Target, a DUF1844 domain-containing protein from Nitrospirota: MAESDAAHQAPAFPVTFSSFVISLGSSSLMLMGEKLDPQQQAVPVNLPQAKEIIDLLSVLEEKTKGNLTSEEQTVLRDMLYALRMKYVSLSSGK

Starting nanobody: EVQLQASGGGLVQPGGSLRLSCAASGIKYIILAMSWYRQAPGKQREVVATISFGGKTKYQDSVEGRFTISRDMAKNTVYLQMNSLKPEDTAVYFCNARVILRDIRDYWGQGTQVTVSS

Predicted complex (target, then binder):
């Protein structure tokens, strides 16, 4: 089936601004101890790296101001909100 | 309001096939993963298959090669194609979506019964 097509990957994952934001934000969540799916192995928490990703997404928010669709704005805003809330929770010793 | 509607269960003979579907509504834009779980009588609910946001799939060892999870991103719908069914696959099957909605949350669909009997 799909594996016999090694020279061609089915594009099940669209490359868009939104998918990039979700992918990058997901990496930060994993570094903050979140499991993105139930079969994922937990990784050690690394707050400094997670913060770097949050900062990068914050830079992207600033640099893309006025140039995003409403869908793109919503994705970026919701992701940053979730990341910042998780980061604050962990940094406060919660 | 986020809702998951699972369907496609039924009674089949060993070696048969079923296709489950689970349509998500009320989820705006961020679905981190969708999964199928199952729970047989007297057992704990266990994950069977997962598809991540990026499209990567993972399977419980006992179903790998027989079950295939897939999705239609436009419809926010996930499917579980179950082939070569065995009596041990008998269970109530549940779909789950892990999403971001203010925080990370899990939403569960109603179960759909799959019965494999000779």
């Amino acid at each position: 089936m799909a594996e016999s097509d090694a020279a061609h990957q089915a594009p099940a994952f669209p490359v868009t601004f939104s998918s990039f934001v979700i992918s990058l934000g997901s990496s930060s969540l994993m570094l903050m101890g979140e499991k993105l799916d139930p079969q994922q192995q937990a990784v050690p928490v690394n707050l400094p790296q997670a913060k770097e990703i949050i900062d990068l997404l914050s830079v992207l928010e600033e640099k893309t101001k006025g140039n995003l669709t409403s869908e793109e704005q919503t994705v970026l805003r919701d992701m940053l909100y979730a990341l910042r809330m998780k980061y604050v929770s962990l940094s406060s010793g919660k | 309001e986020v809702q998951l509607q699972a369907s496609g269960g039924g009674l089949v003979q060993p070696g048969g096939s079923l296709r489950l579907s689970c349509a998500a509504s009320g989820i705006k834009y961020i679905i981190l993963a969708m999964s199928w779980y199952r729970q047989a009588p007297g057992k704990q609910r266990e994950v069977v298959a997962t598809i991540s946001f990026g499209g990567k799939t993972k399977y419980q060892d006992s179903v790998e090669g027989r079950f295939t999870i897939s999705r239609d991103m436009a419809k926010n719908t996930v499917y579980l194609q179950m082939n070569s069914l065995k009596p041990e696959d008998t269970a109530v099957y549940f779909c789950n979506a892990r999403v971001i909605l203010r925080d990370i949350r899990d939403y569960w669909g109603q179960g759909t019964q799959v019965t494999v009997s000779s």

The target site combines a largely hydrophobic helical surface, including I22, L29, V75, M79 and A82, with loop residue F13 and a more polar loop from E34 to Q40. All structures and binding effects here come from computation, not measurement.

Each variant is made from, and compared with, the best design so far, called the template. Substitutions are always in the binder, and numbering is sequential along each chain, without an antibody numbering scheme.

## Variant 1: T50Q, R102K

Binder T50 in CDR2 rests on target D37 and hydrogen-bonds to Q39, while R102 in CDR3 lies against target Y81. What happens with glutamine and lysine in their places?

Result: Predicted binding is much weaker, and no reliable pose emerges. Glutamine may be too long to reproduce threonine's hydrogen bonds, but either substitution could be responsible.

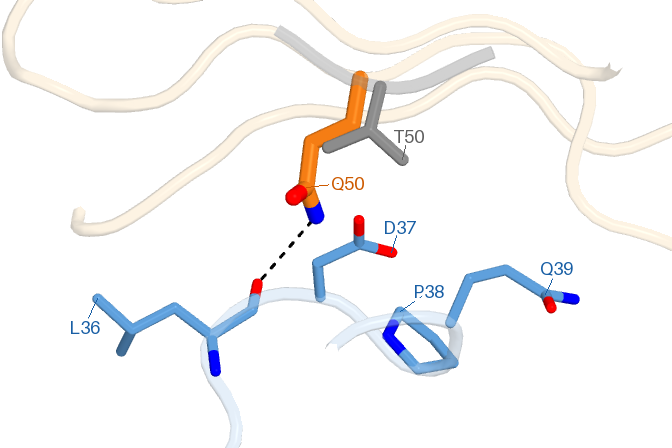
T50Q beside target L36 to Q39, with the old side chain gray, the new one orange and target residues blue. Throughout, dashed lines are the polar contacts of just the one model drawn; the text counts only contacts that most of the models share.

## Variant 2: I30Y, T50F, K58N, I104T

Binder I30 touches target I22, V75 and M79; T50 and K58 meet target Q39; and I104 touches target L29 and E34. How does replacing all four play out?

Result: The set is predicted to be harmless but no better, so the template stays. F50 trades the bonds to target Q39 for packing on L36 to P38. Hydrogen bonds form from Y30 to target S18 and E71, N58 to target D37, and T104 to target E34, perhaps offsetting the losses.

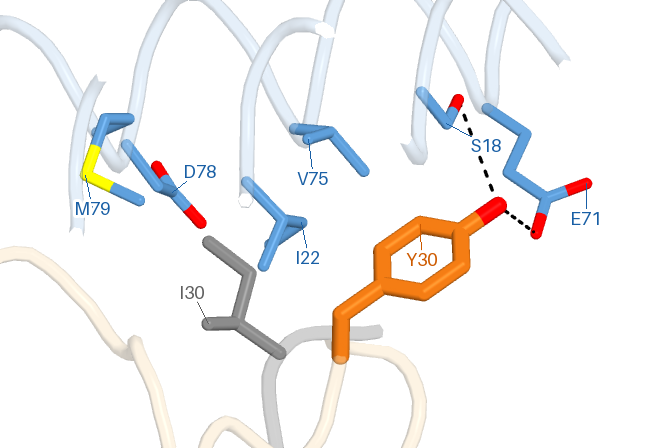
I30Y with target S18, I22, E71, V75 and M79.

## Variant 3: Y29N, Y59F

Binder Y29 has no stable contact, and Y59 only grazes target Q39. Do these tyrosines matter?

Result: Predicted binding is essentially unchanged, and the template stays. Neither replacement gains a contact, which suggests that both positions are peripheral here.

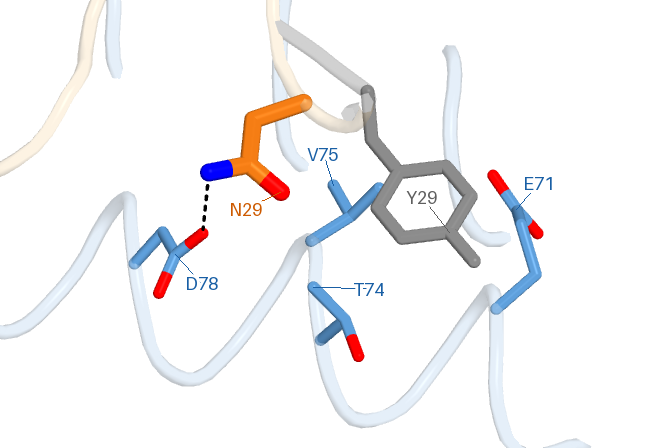
Y29N with target E71, T74, V75 and D78.

## Variant 4: F53I, R98M

Binder F53 sits against target F13, S19 and I22. R98 in CDR3 hydrogen-bonds to the backbone of target K35 and leans on L36. Can isoleucine and methionine fill these roles?

Result: The pair is computed to be highly unfavorable, leaving no dependable pose. Isoleucine lacks the broad ring and methionine cannot donate arginine's hydrogen bond, so both may contribute.

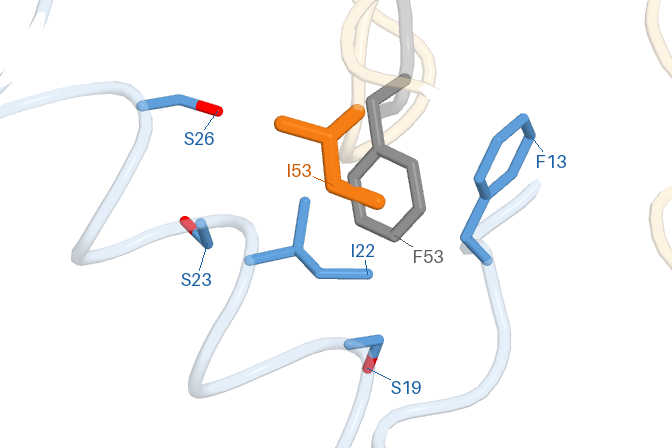
F53I with target F13, S19, I22 and S23.

## Variant 5: T50N, R98E

Binder T50 and R98 both hydrogen-bond to the target loop, at Q39 and K35 respectively. Will other polar residues serve?

Result: The change is predicted to be very harmful, and the binder cannot be placed with confidence. Target E34 and D37 might repel the glutamate, though its effect is not isolated.

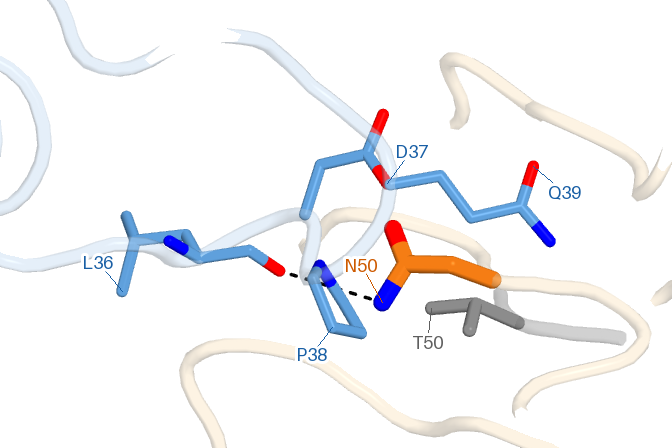
T50N with target L36 to Q39.

## Variant 6: A33Y, S35I, F53W, K58Y

Binder A33, S35 and K58 meet target D37, P38 and Q39 respectively, S35 only faintly. F53 touches target F13, S19 and I22. What does added bulk do?

Result: Predicted binding is much weaker. All four new residues touch the target, but W53 misses target F13, and T50 loses its packing on target D37 and its backbone bond to Q39. The larger side chains may crowd out existing contacts.

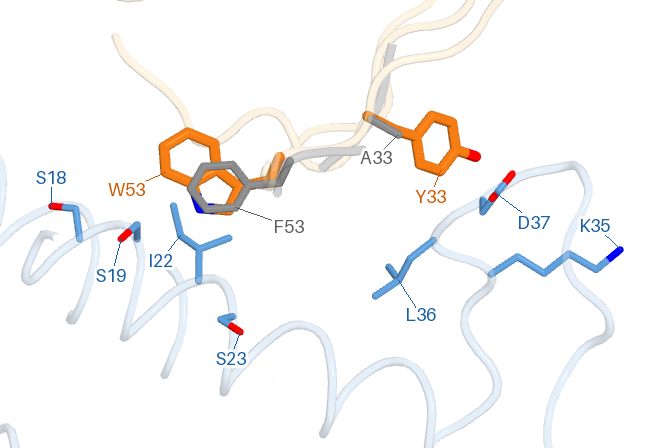
F53W and A33Y with target S19, I22, L36 and D37.

## Variant 7: L32F, I100L

Binder L32 in CDR1 only brushes target S26, L29 and L36, while I100 in CDR3 touches target M79 and A82. What follows from adding a ring and moving a branch?

Result: The pair is computed to be favorable and enters the template. F32 packs against target L29, L36 and M79, while L100 keeps isoleucine's partners. The ring plausibly fills a hydrophobic gap, though the two substitutions are not separated.

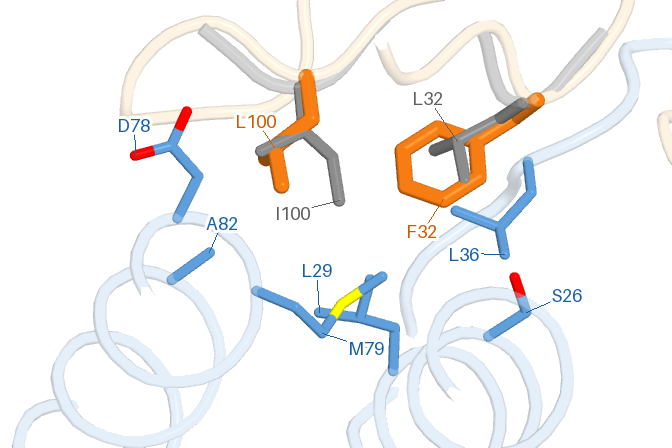
I100L and L32F with target L29, L36, M79 and A82.

## Variant 8: F53M, L100E

Binder F53 covers target F13, S19 and I22, and L100 covers target M79 and A82. How do a flexible chain and an acid fare here?

Result: Predicted binding is far weaker, and the pose shifts. M53 retains only target I22, E100 has no stable partner, and F32 leaves target M79. A charge probably suits this nonpolar patch poorly, and losing the ring may add to the cost.

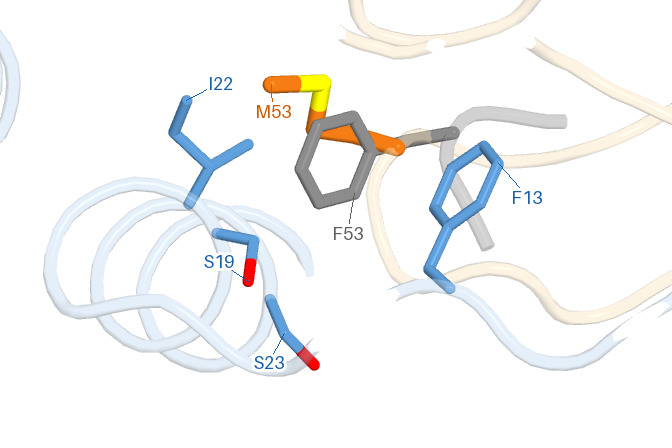
F53M with target F13, S19, I22 and S23.

## Variant 9: Y29P, G54N

In this template, binder Y29 lies against target E71, T74 and V75, while G54 scarcely reaches target F13. What do proline and asparagine bring?

Result: They are predicted to be helpful and are carried forward. P29 makes no stable contact, N54 packs against target F13, and F53 exchanges target S19 for S23. The gain could reflect the added packing, a stiffer CDR1, or both.

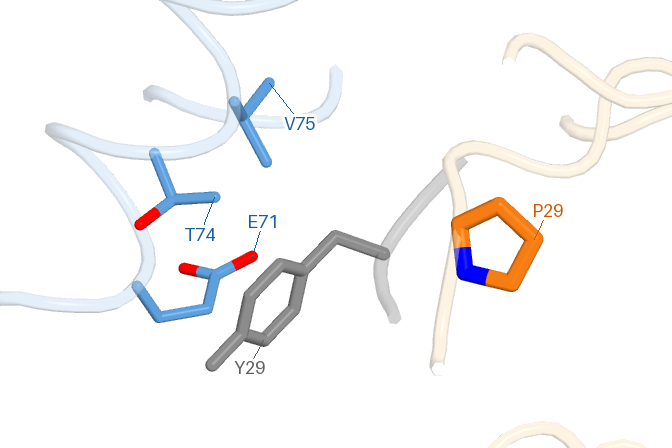
Y29P with target E71, T74 and V75.

## Variant 10: T50Y, R102H

Binder T50 holds target D37 and Q39, and R102 now hydrogen-bonds to target Y81 as well as touching it. Can rings take over?

Result: The pair is computed to be unfavorable. Y50 touches only target P38, and H102 hardly reaches target Y81. The lost hydrogen bonds may matter because, unlike in variant 2, no new ones compensate.

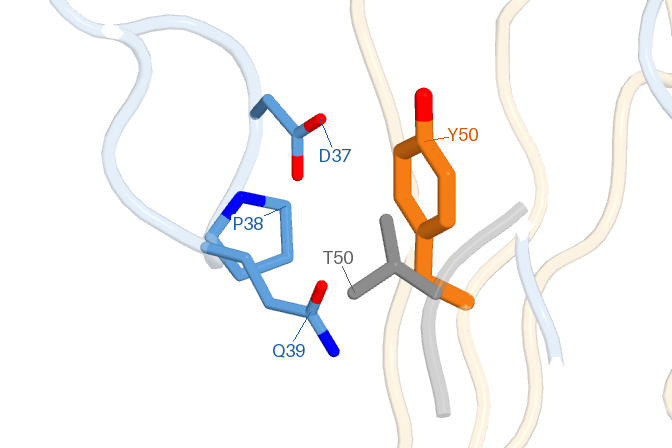
T50Y with target D37, P38 and Q39.

## Variant 11: R98S, R102I

Binder R98 engages target K35 and L36, and R102 engages target Y81. What if both arginines become shorter and neutral?

Result: Predicted binding is weaker. Both hydrogen bonds disappear, probably for lack of a long donor side chain, and binder F53 and N54 also leave target F13.

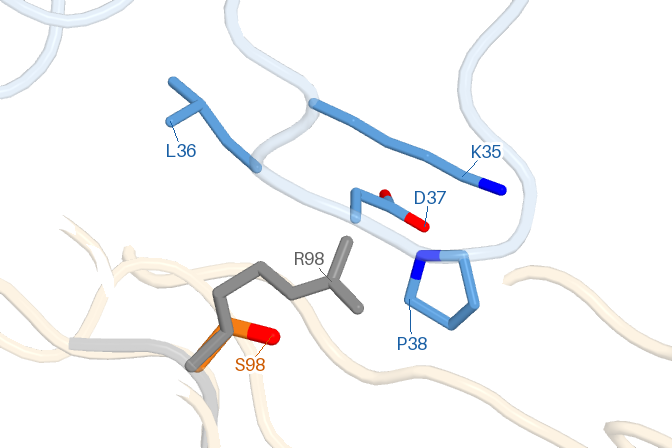
R98S with target K35 to P38.

## Variant 12: I30W, R98D

Binder I30 nestles among target I22, V75 and M79, while R98 bonds to the backbone of target K35. What comes of a large ring and a reversed charge?

Result: The combination is predicted to be very harmful, with no trustworthy pose. Aspartate may be repelled by the acidic loop, or tryptophan may not fit where tyrosine did.

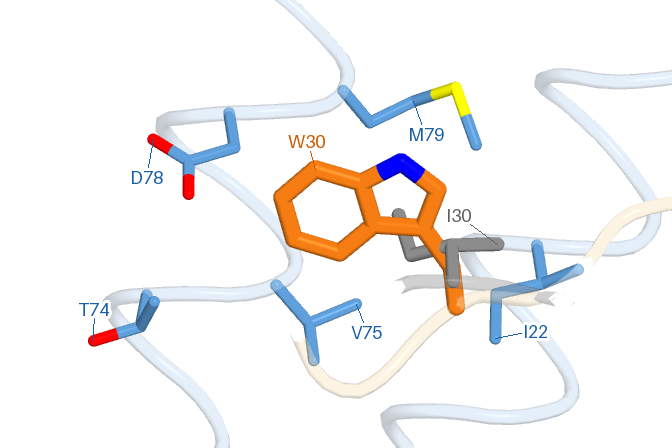
I30W with target I22, V75, D78 and M79.

## Variant 13: F32V, T50K

Binder F32 currently touches target I22, L29, L36 and M79, and T50 sits on target D37. How do a smaller hydrophobe and a lysine near that acid perform?

Result: They are computed to be strongly unfavorable. Without a reliable pose the cause is uncertain, but valine may leave a cavity and lysine may fit the loop poorly despite its charge.

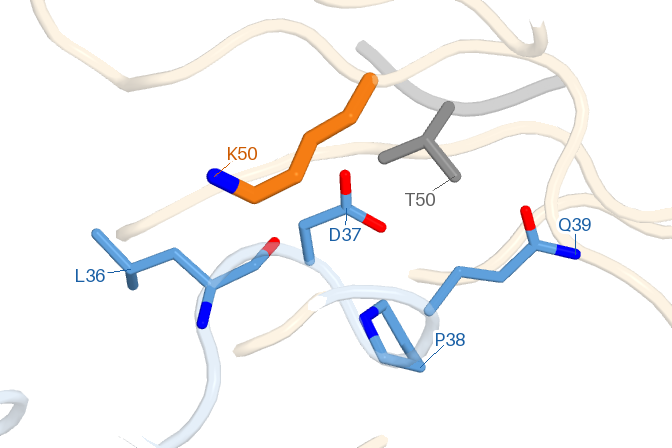
T50K with target L36 to Q39.

## Variant 14: F32L, F53V

Binder F32 spans target I22, L29, L36 and M79, while F53 meets target F13, I22 and S23. Are aliphatic side chains interchangeable with these rings?

Result: Predicted binding is much weaker. L32 only skims the target, V53 keeps just target I22, and N54 loses target F13. The smaller residues seem to underfill the surface.

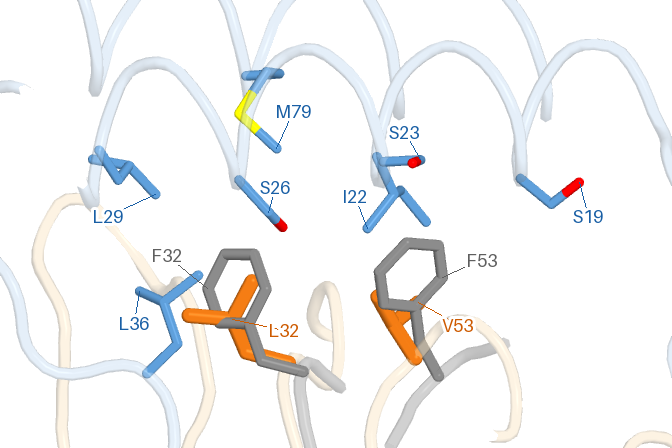
F53V and F32L with target I22, L29, L36 and M79.

## Variant 15: K28T, K56S, L101R, I104V

Binder K28, K56 and L101 have no stable contacts, while I104 touches target L29, E34 and L36. What is the effect of changing them together?

Result: Predicted binding is stronger, and all four enter the template. V104 keeps target E34 and L36, and the other three still lack steady partners. Elsewhere, binder S52 gains a hydrogen bond to target D37, and R98 reaches target P38 as binder V47 leaves it. The benefit may be indirect, since the substituted residues' own contacts do not explain it.

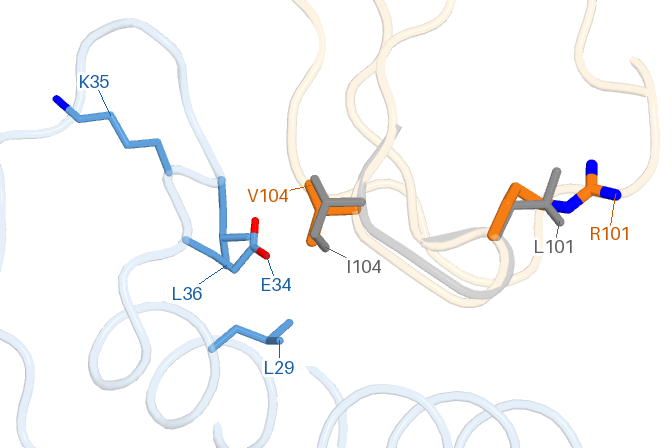
I104V and L101R with target L29, E34, K35 and L36.

## Variant 16: N54D, V104S

Binder N54 rests on target F13, and V104 on target E34 and L36. How do these contacts respond to greater polarity?

Result: The pair is predicted to be harmful. Both positions keep only glancing contact, and R102 stops packing against target Y81. Aspartate and serine may prefer water to these surfaces.

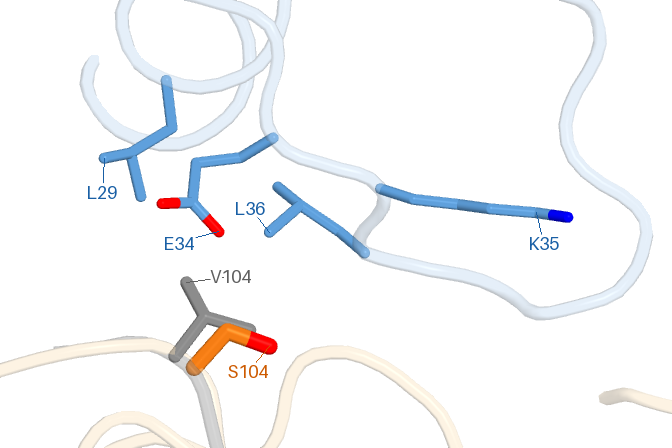
V104S with target L29, E34, K35 and L36.

## Variant 17: F32L, F53L

Binder F32 contacts target L29, L36 and M79, and F53 contacts target F13 and I22. What about leucine at both positions?

Result: This is computed to be highly unfavorable. L53 keeps both partners, but L32 makes only faint contact and V104 loses target L36. That points toward the missing ring at 32, without isolating it.

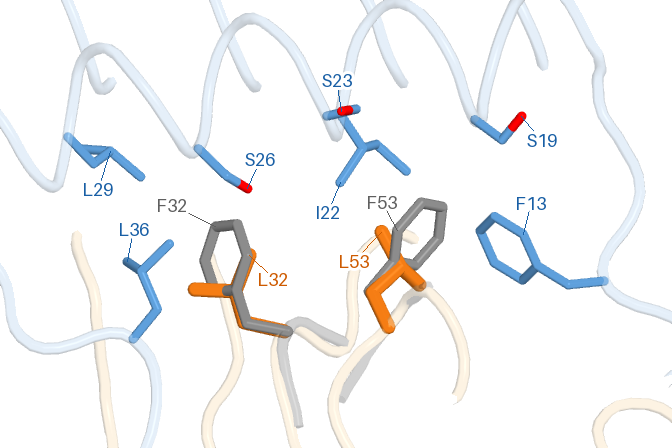
F53L and F32L with target F13, I22, L29 and L36.

## Variant 18: S52G, Y59F

Binder S52 hydrogen-bonds to target D37, and Y59 grazes target Q39. What does removing both hydroxyls do?

Result: The pair is computed to be neutral, and the template stays. G52 loses the bond and F59 remains marginal, suggesting that neither hydroxyl contributes much.

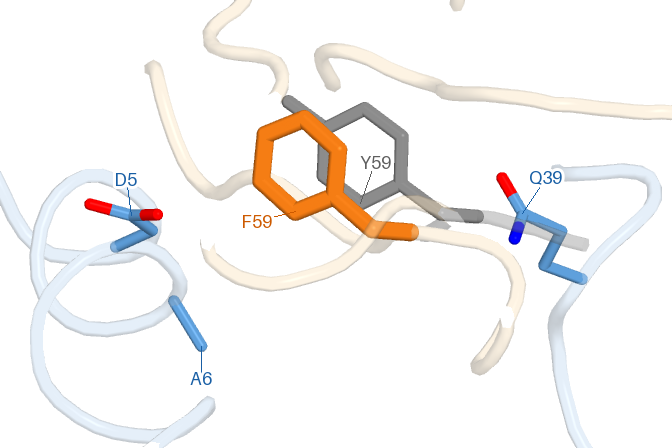
Y59F with target D5, A6 and Q39.

## What this target wants

The best design is variant 15, with far stronger predicted binding than the start and a confidently modelled interface. It carries K28T, Y29P, L32F, G54N, K56S, I100L, L101R and I104V.

Final sequence: EVQLQASGGGLVQPGGSLRLSCAASGITPIIFAMSWYRQAPGKQREVVATISFNGSTKYQDSVEGRFTISRDMAKNTVYLQMNSLKPEDTAVYFCNARVLRRDVRDYWGQGTQVTVSS

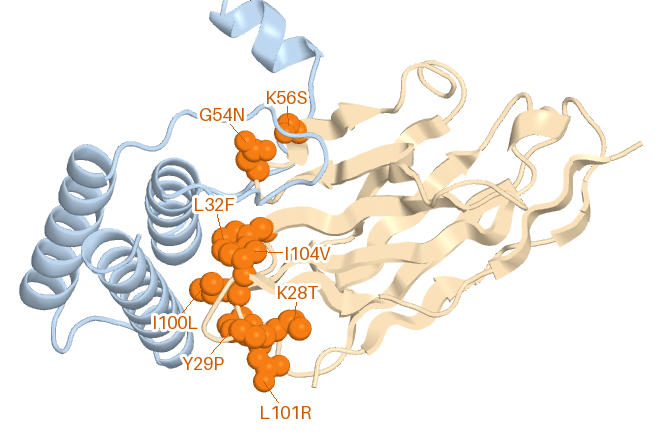
The final complex, with the target pale blue, the binder pale orange and side chains that differ from the start as orange spheres.

Because substitutions always come in groups, the preferences of single positions are inferences. On the hydrophobic surface, the predictions favor phenylalanine at binder 32, bridging target L29, L36 and M79, and at binder 53, against target F13 and I22. Aliphatic residues at binder 30 and 100 share target M79, and a neutral asparagine at 54 adds contact with target F13.

Along the target's polar loop, they favor arginine at binder 98 for the K35 backbone, threonine at 50 for D37 and Q39, and valine at 104 for E34 and L36. Binder Y37, V47 and K58 also line this loop, while R102 holds target Y81.

The predictions argue against shrinking the rings at binder 32 and 53, placing acids at 54, 98 or 100, adding several bulky residues along the loop at once, and giving up the hydrogen bonds of T50 or R98 without new contacts to replace them.